User: The target is S-adenosylmethionine decarboxylase proenzyme from the Terrabacteria group, and the binder is a nanobody, with each chain numbered sequentially.

Target sequence: MTFISMQFSKAATMPKGTHVIAELAGCNQEVLNNEELLREGLREAAQTASATVLSVHSHKFTPVGVTAFALLAESHISIHTWPELGYAAVDAFTCGQSMCTELAIESVAHALNSKNTKVITVKRGF

Starting nanobody: QVQLQESGGGLVQAGGSLRLSCAASGSPVSSYHATWYRQAPGKQREWVATMLPNGNLFYASSVEGRFTLSRDNAKNTVYLQMNSLKPEDTAVYYCNLGRNKKDYWGQGTQVTVSS

This is the structural model for those sequences.
Amino acid sequence: MTFISMQFSKAATMPKGTHVIAELAGCNQEVLNNEELLREGLREAAQTASATVLSVHSHKFTPVGVTAFALLAESHISIHTWPELGYAAVDAFTCGQSMCTELAIESVAHALNSKNTKVITVKRGF
Amino acid sequence: QVQLQESGGGLVQAGGSLRLSCAASGSPVSSYHATWYRQAPGKQREWVATMLPNGNLFYASSVEGRFTLSRDNAKNTVYLQMNSLKPEDTAVYYCNLGRNKKDYWGQGTQVTVSS
Repeated sequence: MTFISMQFSKAATMPKGTHVIAELAGCNQEVLNNEELLREGLREAAQTASATVLSVHSHKFTPVGVTAFALLAESHISIHTWPELGYAAVDAFTCGQSMCTELAIESVAHALNSKNTKVITVKRGF
Repeated sequence: QVQLQESGGGLVQAGGSLRLSCAASGSPVSSYHATWYRQAPGKQREWVATMLPNGNLFYASSVEGRFTLSRDNAKNTVYLQMNSLKPEDTAVYYCNLGRNKKDYWGQGTQVTVSS
């Protein structure tokens, strides 16, 4: 059996990234329904993670709930809220270092005063 | 370590004003998410106001227009100016500072608004 050995230029082509998925529980109901706080909280989280914000988009649902999304030069941060449950689902993919995305998540958790934050971290790039 | 001391509570008649202070030691308040909460007897803790590190301010609908959140970086203190106080504002008021994985609470200061 003959193997073809291929040289792989790892440094030149593979992106490195961290994708963090977070559950925020015990958040205040009125905070989770505050669209402007959530938008500005995402901007602050991006700043803390050393990311550049390109745009922020949001939608406030009836009767309650907000979805917000920050488009970053490095990727994104998003949040979906269930004020009636005190719950928010957050995800962030940014900058290729786990510290950056984890700082973004921690910033969002503080803005919402989350009582319990569960985090799952996935490394991206080969 | 950050330690917080709330002060400025007391007894006031309806329509009056109080200013609460949350003095911090050990780290600049401007680097924290600063939040005031309140809790009346037998009730859940209620959000009052939040200041983001960049200075953006947000208020609960029950206090907007009457309460003003501010900070003095030289004194390392966050303030809650409470005007047009109502009996419904009677509660223990708590200051919270959060950053990274750390979350600091004061011991609380009592505000009592009599009719």

Reply: All structures and binding effects here are computational predictions, with no experimental measurements behind them.

User: The first candidate changes the nanobody's aspartate 103 to serine. What happens?

Reply: This is expected to reduce affinity sharply. Asp103, in CDR3, only grazes the target's His110 and Asn113, yet the serine version has no reliable predicted pose. Such light contact doesn't explain the loss, and the starting design remains the reference.

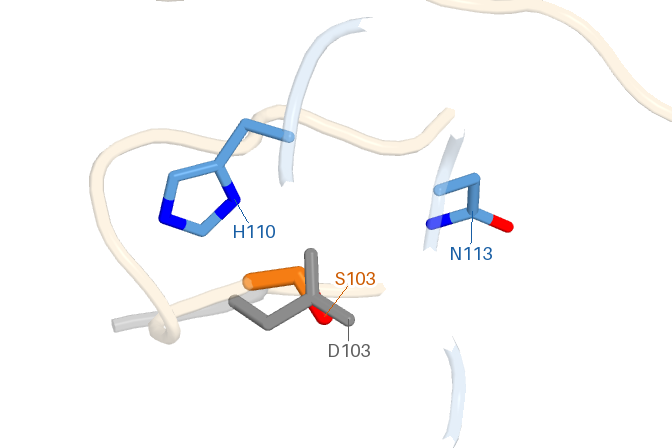
Aspartate 103 to serine, overlaid on the reference pose near His110 and Asn113, with the old side chain gray, the new one orange and target residues blue. Each close-up shows one of several predicted models, with close polar atoms joined by dashes; the text counts only contacts that most of the models share.

User: What about proline 53 to lysine?

Reply: The change is computed to be strongly unfavorable. Pro53, in CDR2, rests against the target's Glu44. Lysine could in principle pair with that acid, but no convincing complex emerges, perhaps because the long side chain fits poorly here.

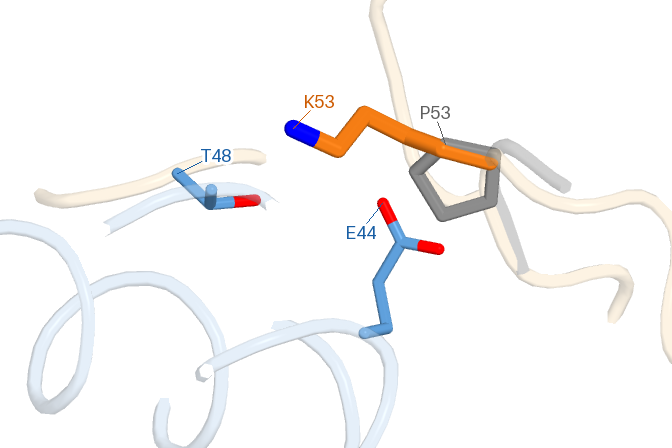
Proline 53 to lysine, overlaid on the reference pose near target Glu44 and Thr48.

User: And asparagine 96 to serine?

Reply: It is expected to reduce affinity greatly. Asn96, in CDR3, just brushes the target's Asn113, and with serine the binding arrangement becomes uncertain. The asparagine may support the loop's shape, though the contacts cannot show that.

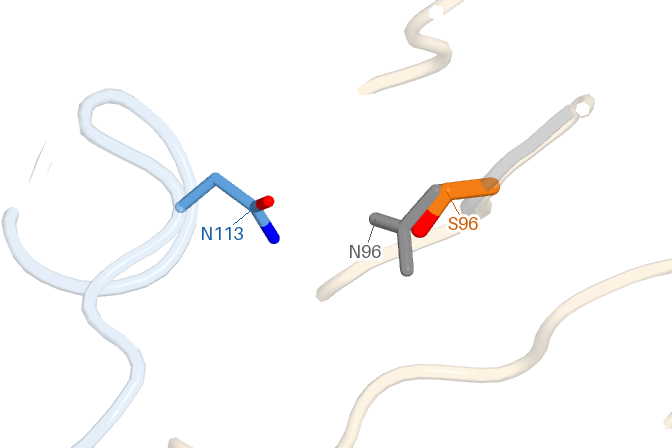
Asparagine 96 to serine, overlaid on the reference pose near target Asn113.

User: How does arginine 99 to tyrosine fare?

Reply: It is computed to be very unfavorable, with no dependable pose. Arg99, in CDR3, hydrogen bonds to the target's His110 through its backbone. Tyrosine has the same backbone atoms, so the ring or the missing charge may affect the loop indirectly.

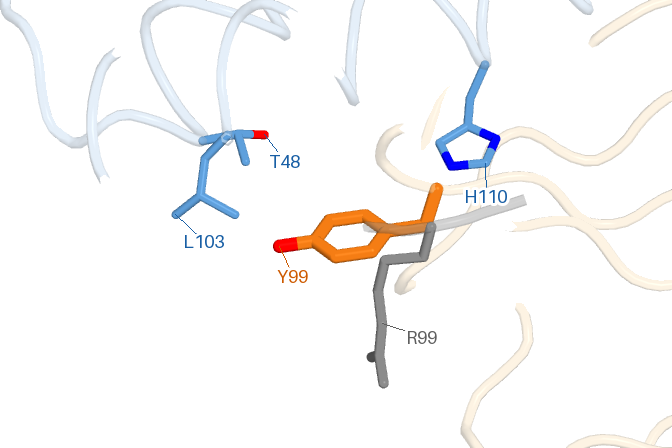
Arginine 99 to tyrosine, overlaid on the reference pose near target Thr48, Leu103 and His110.

User: What if leucine 52 to phenylalanine comes with asparagine 56 to lysine?

Reply: This CDR2 pair is expected to enhance affinity, and becomes the reference. Leu52 touches only the target's Glu40, whereas Phe52 spreads across Leu37, Glu40, Gly41, Glu44 and Ala111. Lys56 packs against Glu40 and replaces a hydrogen bond to it with a salt bridge.

Nearby, the binder's Asn54 gains a hydrogen bond to Glu40, His33 shifts from target Ser107 to Glu44, and Pro53 loses touch with Glu44. Broader packing and charge pairing are both plausible causes, but their shares cannot be separated.

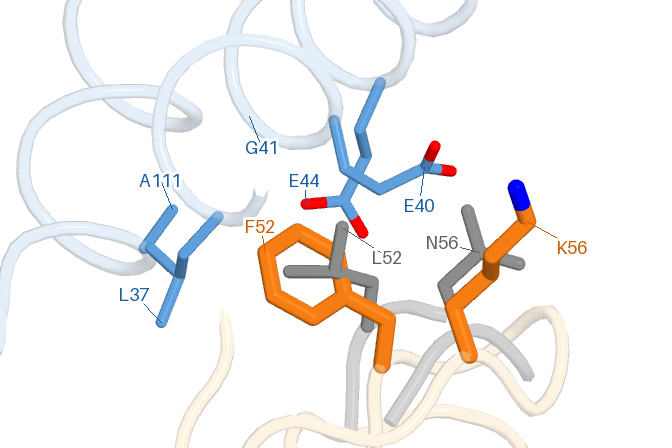
Leucine 52 to phenylalanine and asparagine 56 to lysine, with target Leu37, Glu40, Gly41, Glu44 and Ala111.

User: From there, how about phenylalanine 52 to aspartate with lysine 102 to methionine?

Reply: Together they are expected to reduce affinity severely, and the complex cannot be placed with confidence. Aspartate removes the ring and brings negative charge toward the target's Glu40 and Glu44, a likely clash. Lys102, in CDR3, has only marginal contact with target His110, but its change may contribute too.

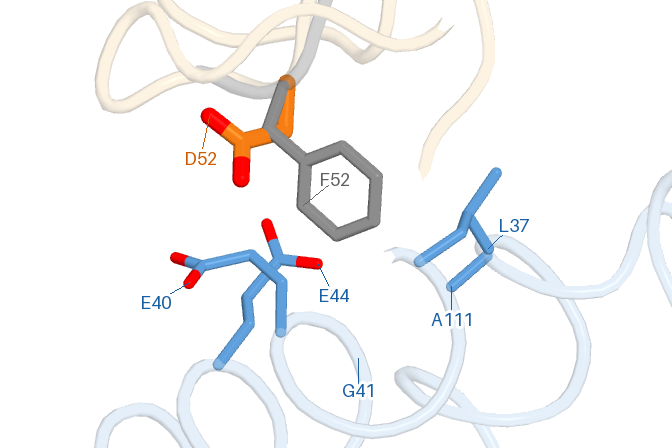
Phenylalanine 52 to aspartate, overlaid on the reference pose near target Leu37, Glu40, Gly41, Glu44 and Ala111.

User: What do histidine 33 to asparagine and asparagine 54 to tyrosine do together?

Reply: The combination is computed to be unfavorable. His33, in CDR1, bonds to the target's Glu44 and packs on it, His110 and Ala111, while the smaller asparagine hardly reaches Glu44 and His110. In CDR2, Tyr54 trades a hydrogen bond with target Glu40 for one with Gln47.

The binder's Asn96 gains a bond to His110, but Arg99 and Asn100 lose theirs, and Tyr37 loses its bond to target Asn113. The interface seems to loosen, and either change could be responsible.

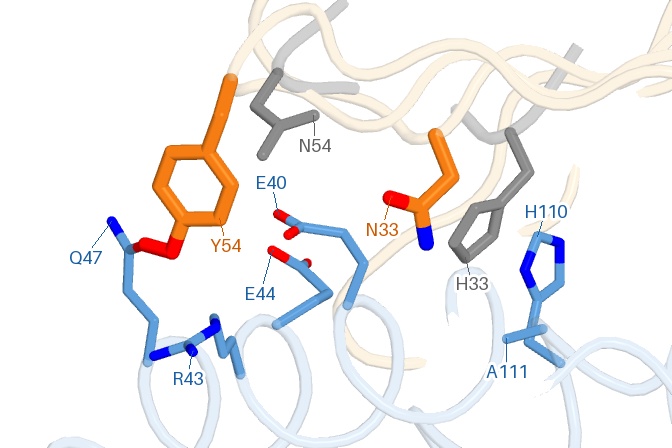
Histidine 33 to asparagine and asparagine 54 to tyrosine, with target Glu40, Glu44, Gln47, His110 and Ala111.

User: And asparagine 54 to isoleucine alone?

Reply: Affinity is expected to stay about the same, so the reference stands. Isoleucine cannot keep the side-chain hydrogen bond to the target's Glu40 and only skims it. The binder's Asn100 also loses its backbone bond to target His110. Neither bond appears essential.

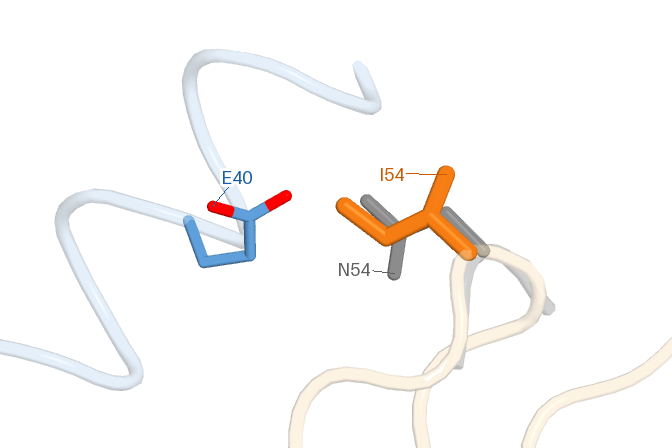
Asparagine 54 to isoleucine, with target Glu40.

User: What about asparagine 54 to histidine?

Reply: That is computed to be unfavorable. His54 keeps the hydrogen bond to the target's Glu40 and adds packing there. The binder's Pro53 regains contact with target Glu44, but His33 comes away from target His110, which may outweigh those gains.

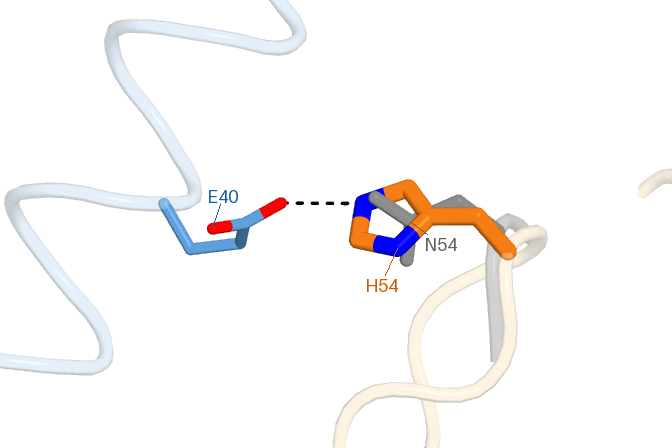
Asparagine 54 to histidine, with target Glu40.

User: How does lysine 101 to arginine compare?

Reply: It is expected to reduce affinity. Both residues, in CDR3, pack against the target's Glu106 and form a salt bridge with it, and Arg101 adds a backbone bond to His110. The binder's His33 stops packing on target Glu44, but the contacts offer no clear explanation.

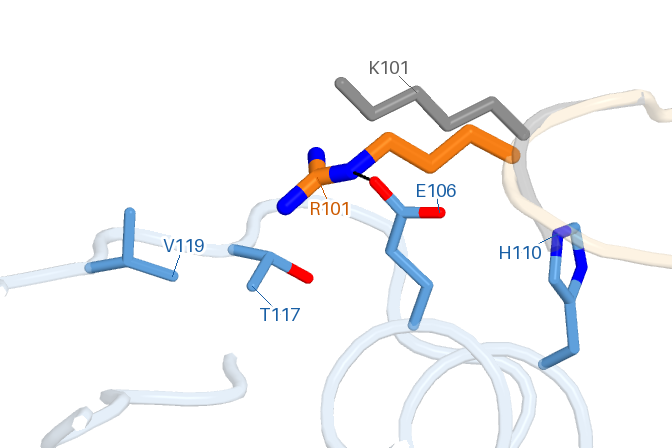
Lysine 101 to arginine, with target Glu106, His110, Thr117 and Val119.

User: What happens with phenylalanine 58 to methionine?

Reply: The effect is computed to be highly unfavorable, and no trustworthy pose results. Phe58, in CDR2, lies against Glu36, Leu37 and Glu40 on a target helix. Methionine is also hydrophobic, but probably cannot replace the broad, rigid face of the ring.

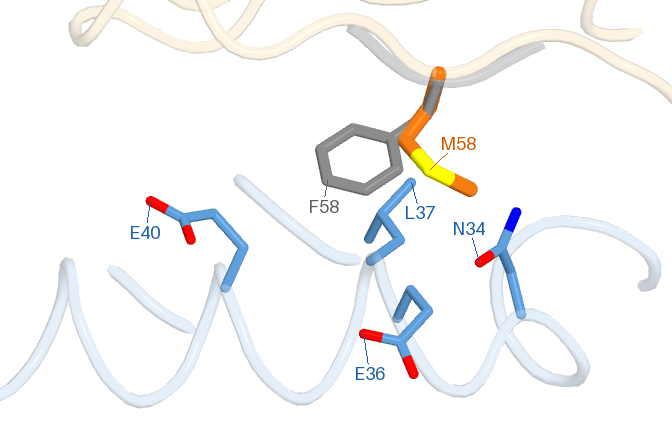
Phenylalanine 58 to methionine, overlaid on the reference pose near target Glu36, Leu37 and Glu40.

User: And phenylalanine 52 to isoleucine?

Reply: This is expected to reduce affinity substantially, leaving the pose unresolved. The branched side chain presumably cannot span the target from Leu37 to Glu44 and Ala111 as the ring does. Leucine gives a pose in the starting design, so shape seems to matter beyond hydrophobicity.

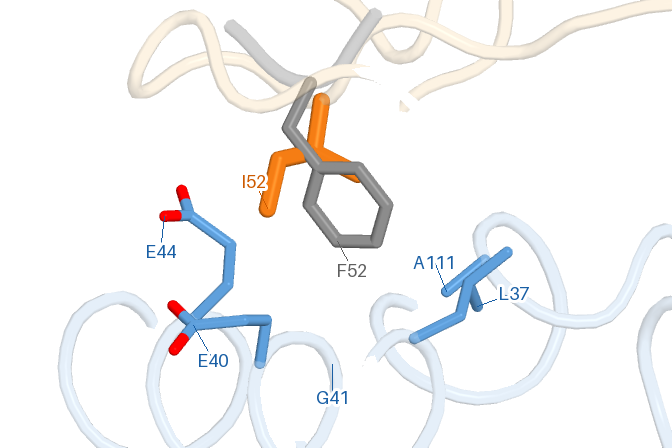
Phenylalanine 52 to isoleucine, with target Leu37, Glu40, Gly41, Glu44 and Ala111.

User: What does asparagine 54 to threonine do?

Reply: It is computed to be unfavorable. Thr54 still hydrogen bonds to the target's Glu40, but the binder's Lys56 loses its salt bridge there, and Arg99 its backbone bond to target His110. Keeping the bond at position 54 is evidently not enough.

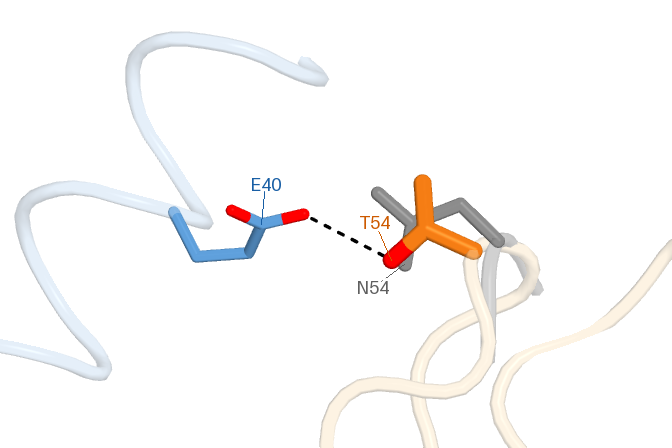
Asparagine 54 to threonine, with target Glu40.

User: How about histidine 33 to methionine?

Reply: This is expected to enhance affinity greatly, making it the new reference. Met33 gives up histidine's contact with the target's Glu44, hydrogen bond included, and keeps the packing on His110 and Ala111. The binder's Pro53 returns to Glu44, while Arg99 loses its backbone bond to His110. A flexible, nonpolar side chain may suit the surface around Ala111 better than a polar ring.

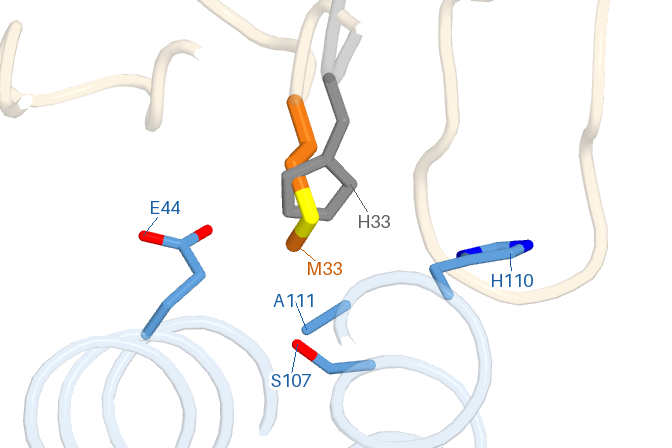
Histidine 33 to methionine, with target Glu44, Ser107, His110 and Ala111.

User: What comes of proline 53 to threonine?

Reply: The change is computed to be favorable and is carried forward. Proline only packs on the target's Glu44. Threonine keeps that contact and adds hydrogen bonds through its side chain and its backbone, which now has the NH that proline lacks. The binder's Met33 also reaches Glu44. Unlike lysine, tried on the starting design, threonine offers donors on a compact frame, which may explain the difference.

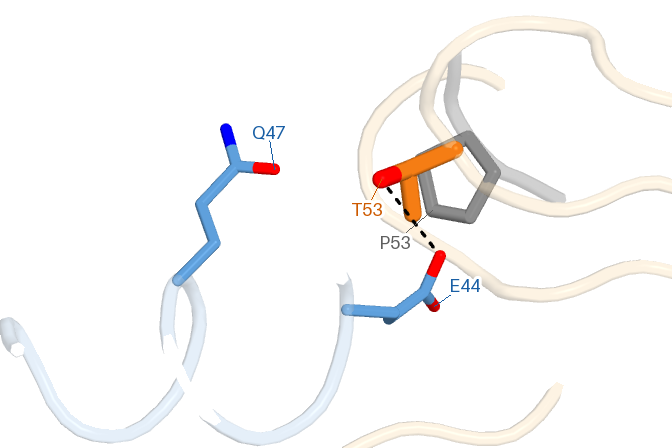
Proline 53 to threonine, with target Glu44 and Gln47.

User: And glycine 98 to threonine with asparagine 100 to glycine?

Reply: These CDR3 changes are expected to enhance affinity, and the reference takes both. Thr98 packs against the target's His110, which glycine scarcely touches. Position 100 exchanges packing on target Leu103 for a backbone bond to His110.

Elsewhere, the binder's Trp47 reaches target Asn113 and Thr53 bonds to Gln47, while Met33 leaves Glu44. Added bulk and a more flexible backbone may settle the loop around His110, though neither change is tested alone.

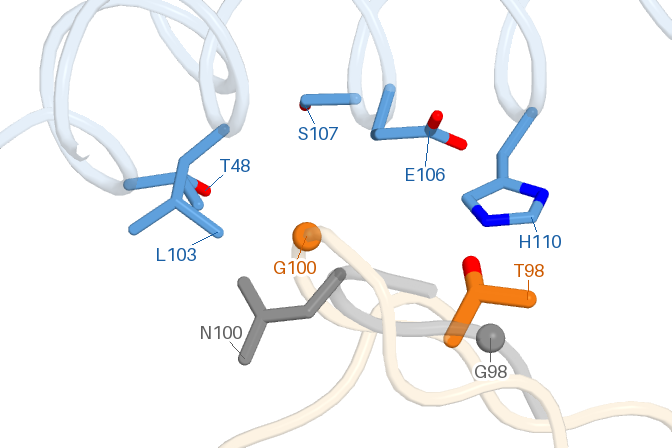
Glycine 98 to threonine and asparagine 100 to glycine, with target Leu103, Glu106, Ser107 and His110.

User: What about phenylalanine 52 to asparagine?

Reply: It is computed to be strongly unfavorable. Asn52 hydrogen bonds to the target's Glu40 and touches Glu44, but abandons Leu37, Gly41 and Ala111. The binder's Met33 also loses target His110, and Tyr37 and Trp47 lose Asn113. The ring appears to help seat the wider interface.

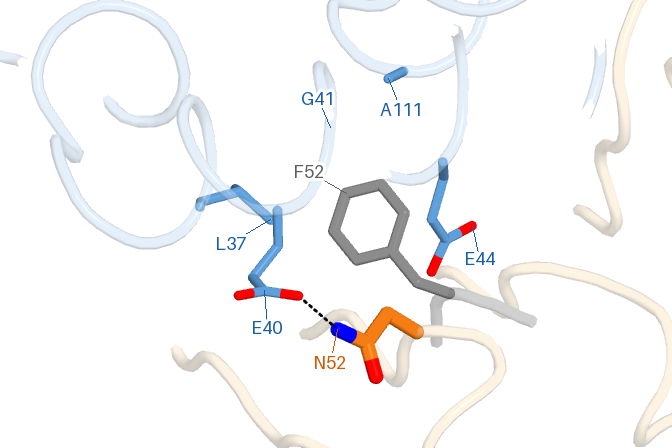
Phenylalanine 52 to asparagine, with target Leu37, Glu40, Gly41, Glu44 and Ala111.

User: And asparagine 54 to glutamine?

Reply: It is computed to be roughly neutral, and the reference is unchanged. The longer amide bonds to the target's Gln47 instead of Glu40, and the binder's Lys56 loses its salt bridge. That bridge also disappears with threonine at position 54, so its loss alone does not settle the outcome.

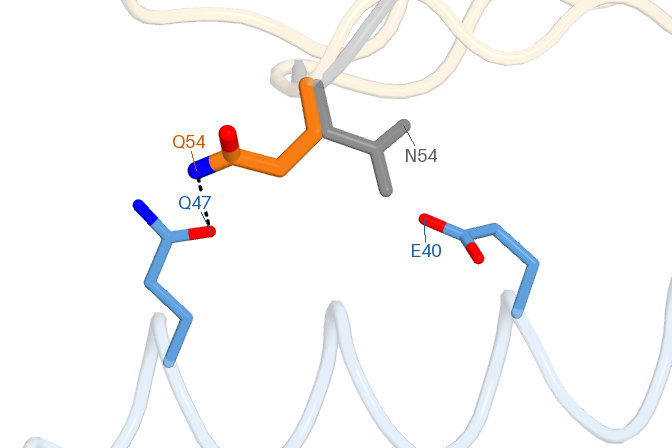
Asparagine 54 to glutamine, with target Glu40 and Gln47.

User: Which design is best overall?

Reply: It is the reference carrying Met33, Phe52, Thr53, Lys56, Thr98 and Gly100. It has a confidently modelled interface and is expected to bind far more strongly than the starting nanobody.

Final sequence: QVQLQESGGGLVQAGGSLRLSCAASGSPVSSYMATWYRQAPGKQREWVATMFTNGKLFYASSVEGRFTLSRDNAKNTVYLQMNSLKPEDTAVYYCNLTRGKKDYWGQGTQVTVSS

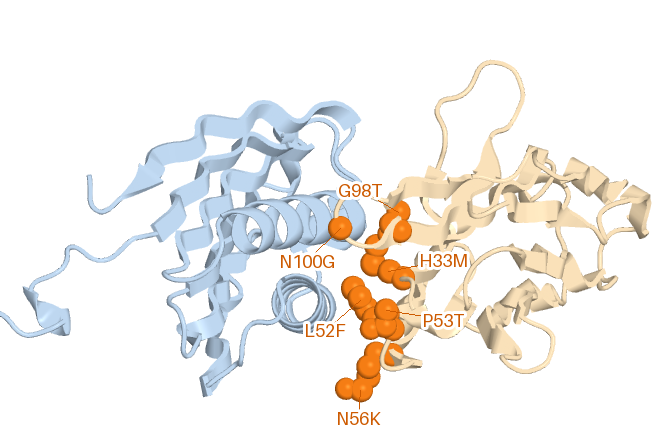
The final complex, with the target pale blue, the binder pale orange and side chains that differ from the start as orange spheres.

User: What does this target want from a binder?

Reply: The predictions favor aromatic rings at binder positions 52 and 58, covering the target helix around Leu37 and Glu40. They favor nonpolar methionine at 33 against target His110 and Ala111, and a compact hydrogen-bond donor at 53 for Glu44 and Gln47. The binder's Lys56 and Lys101 complement target Glu40 and Glu102, while its Thr98 and Gly100, favored as a pair, meet His110. In the framework, Tyr37, Trp47 and Ser61 hold the target around Asn113, Val31 and Glu30, though no candidate varies them.

The predictions argue against smaller or polar replacements at binder position 52, methionine at 58, lysine at 53 and arginine at 101. They also favor keeping the nanobody's Asn96, Arg99 and Asp103, despite their modest contacts. Position 54 tolerates isoleucine or glutamine, but nothing tried improves on asparagine, and histidine and threonine are computed to be unfavorable even though they keep its hydrogen bond.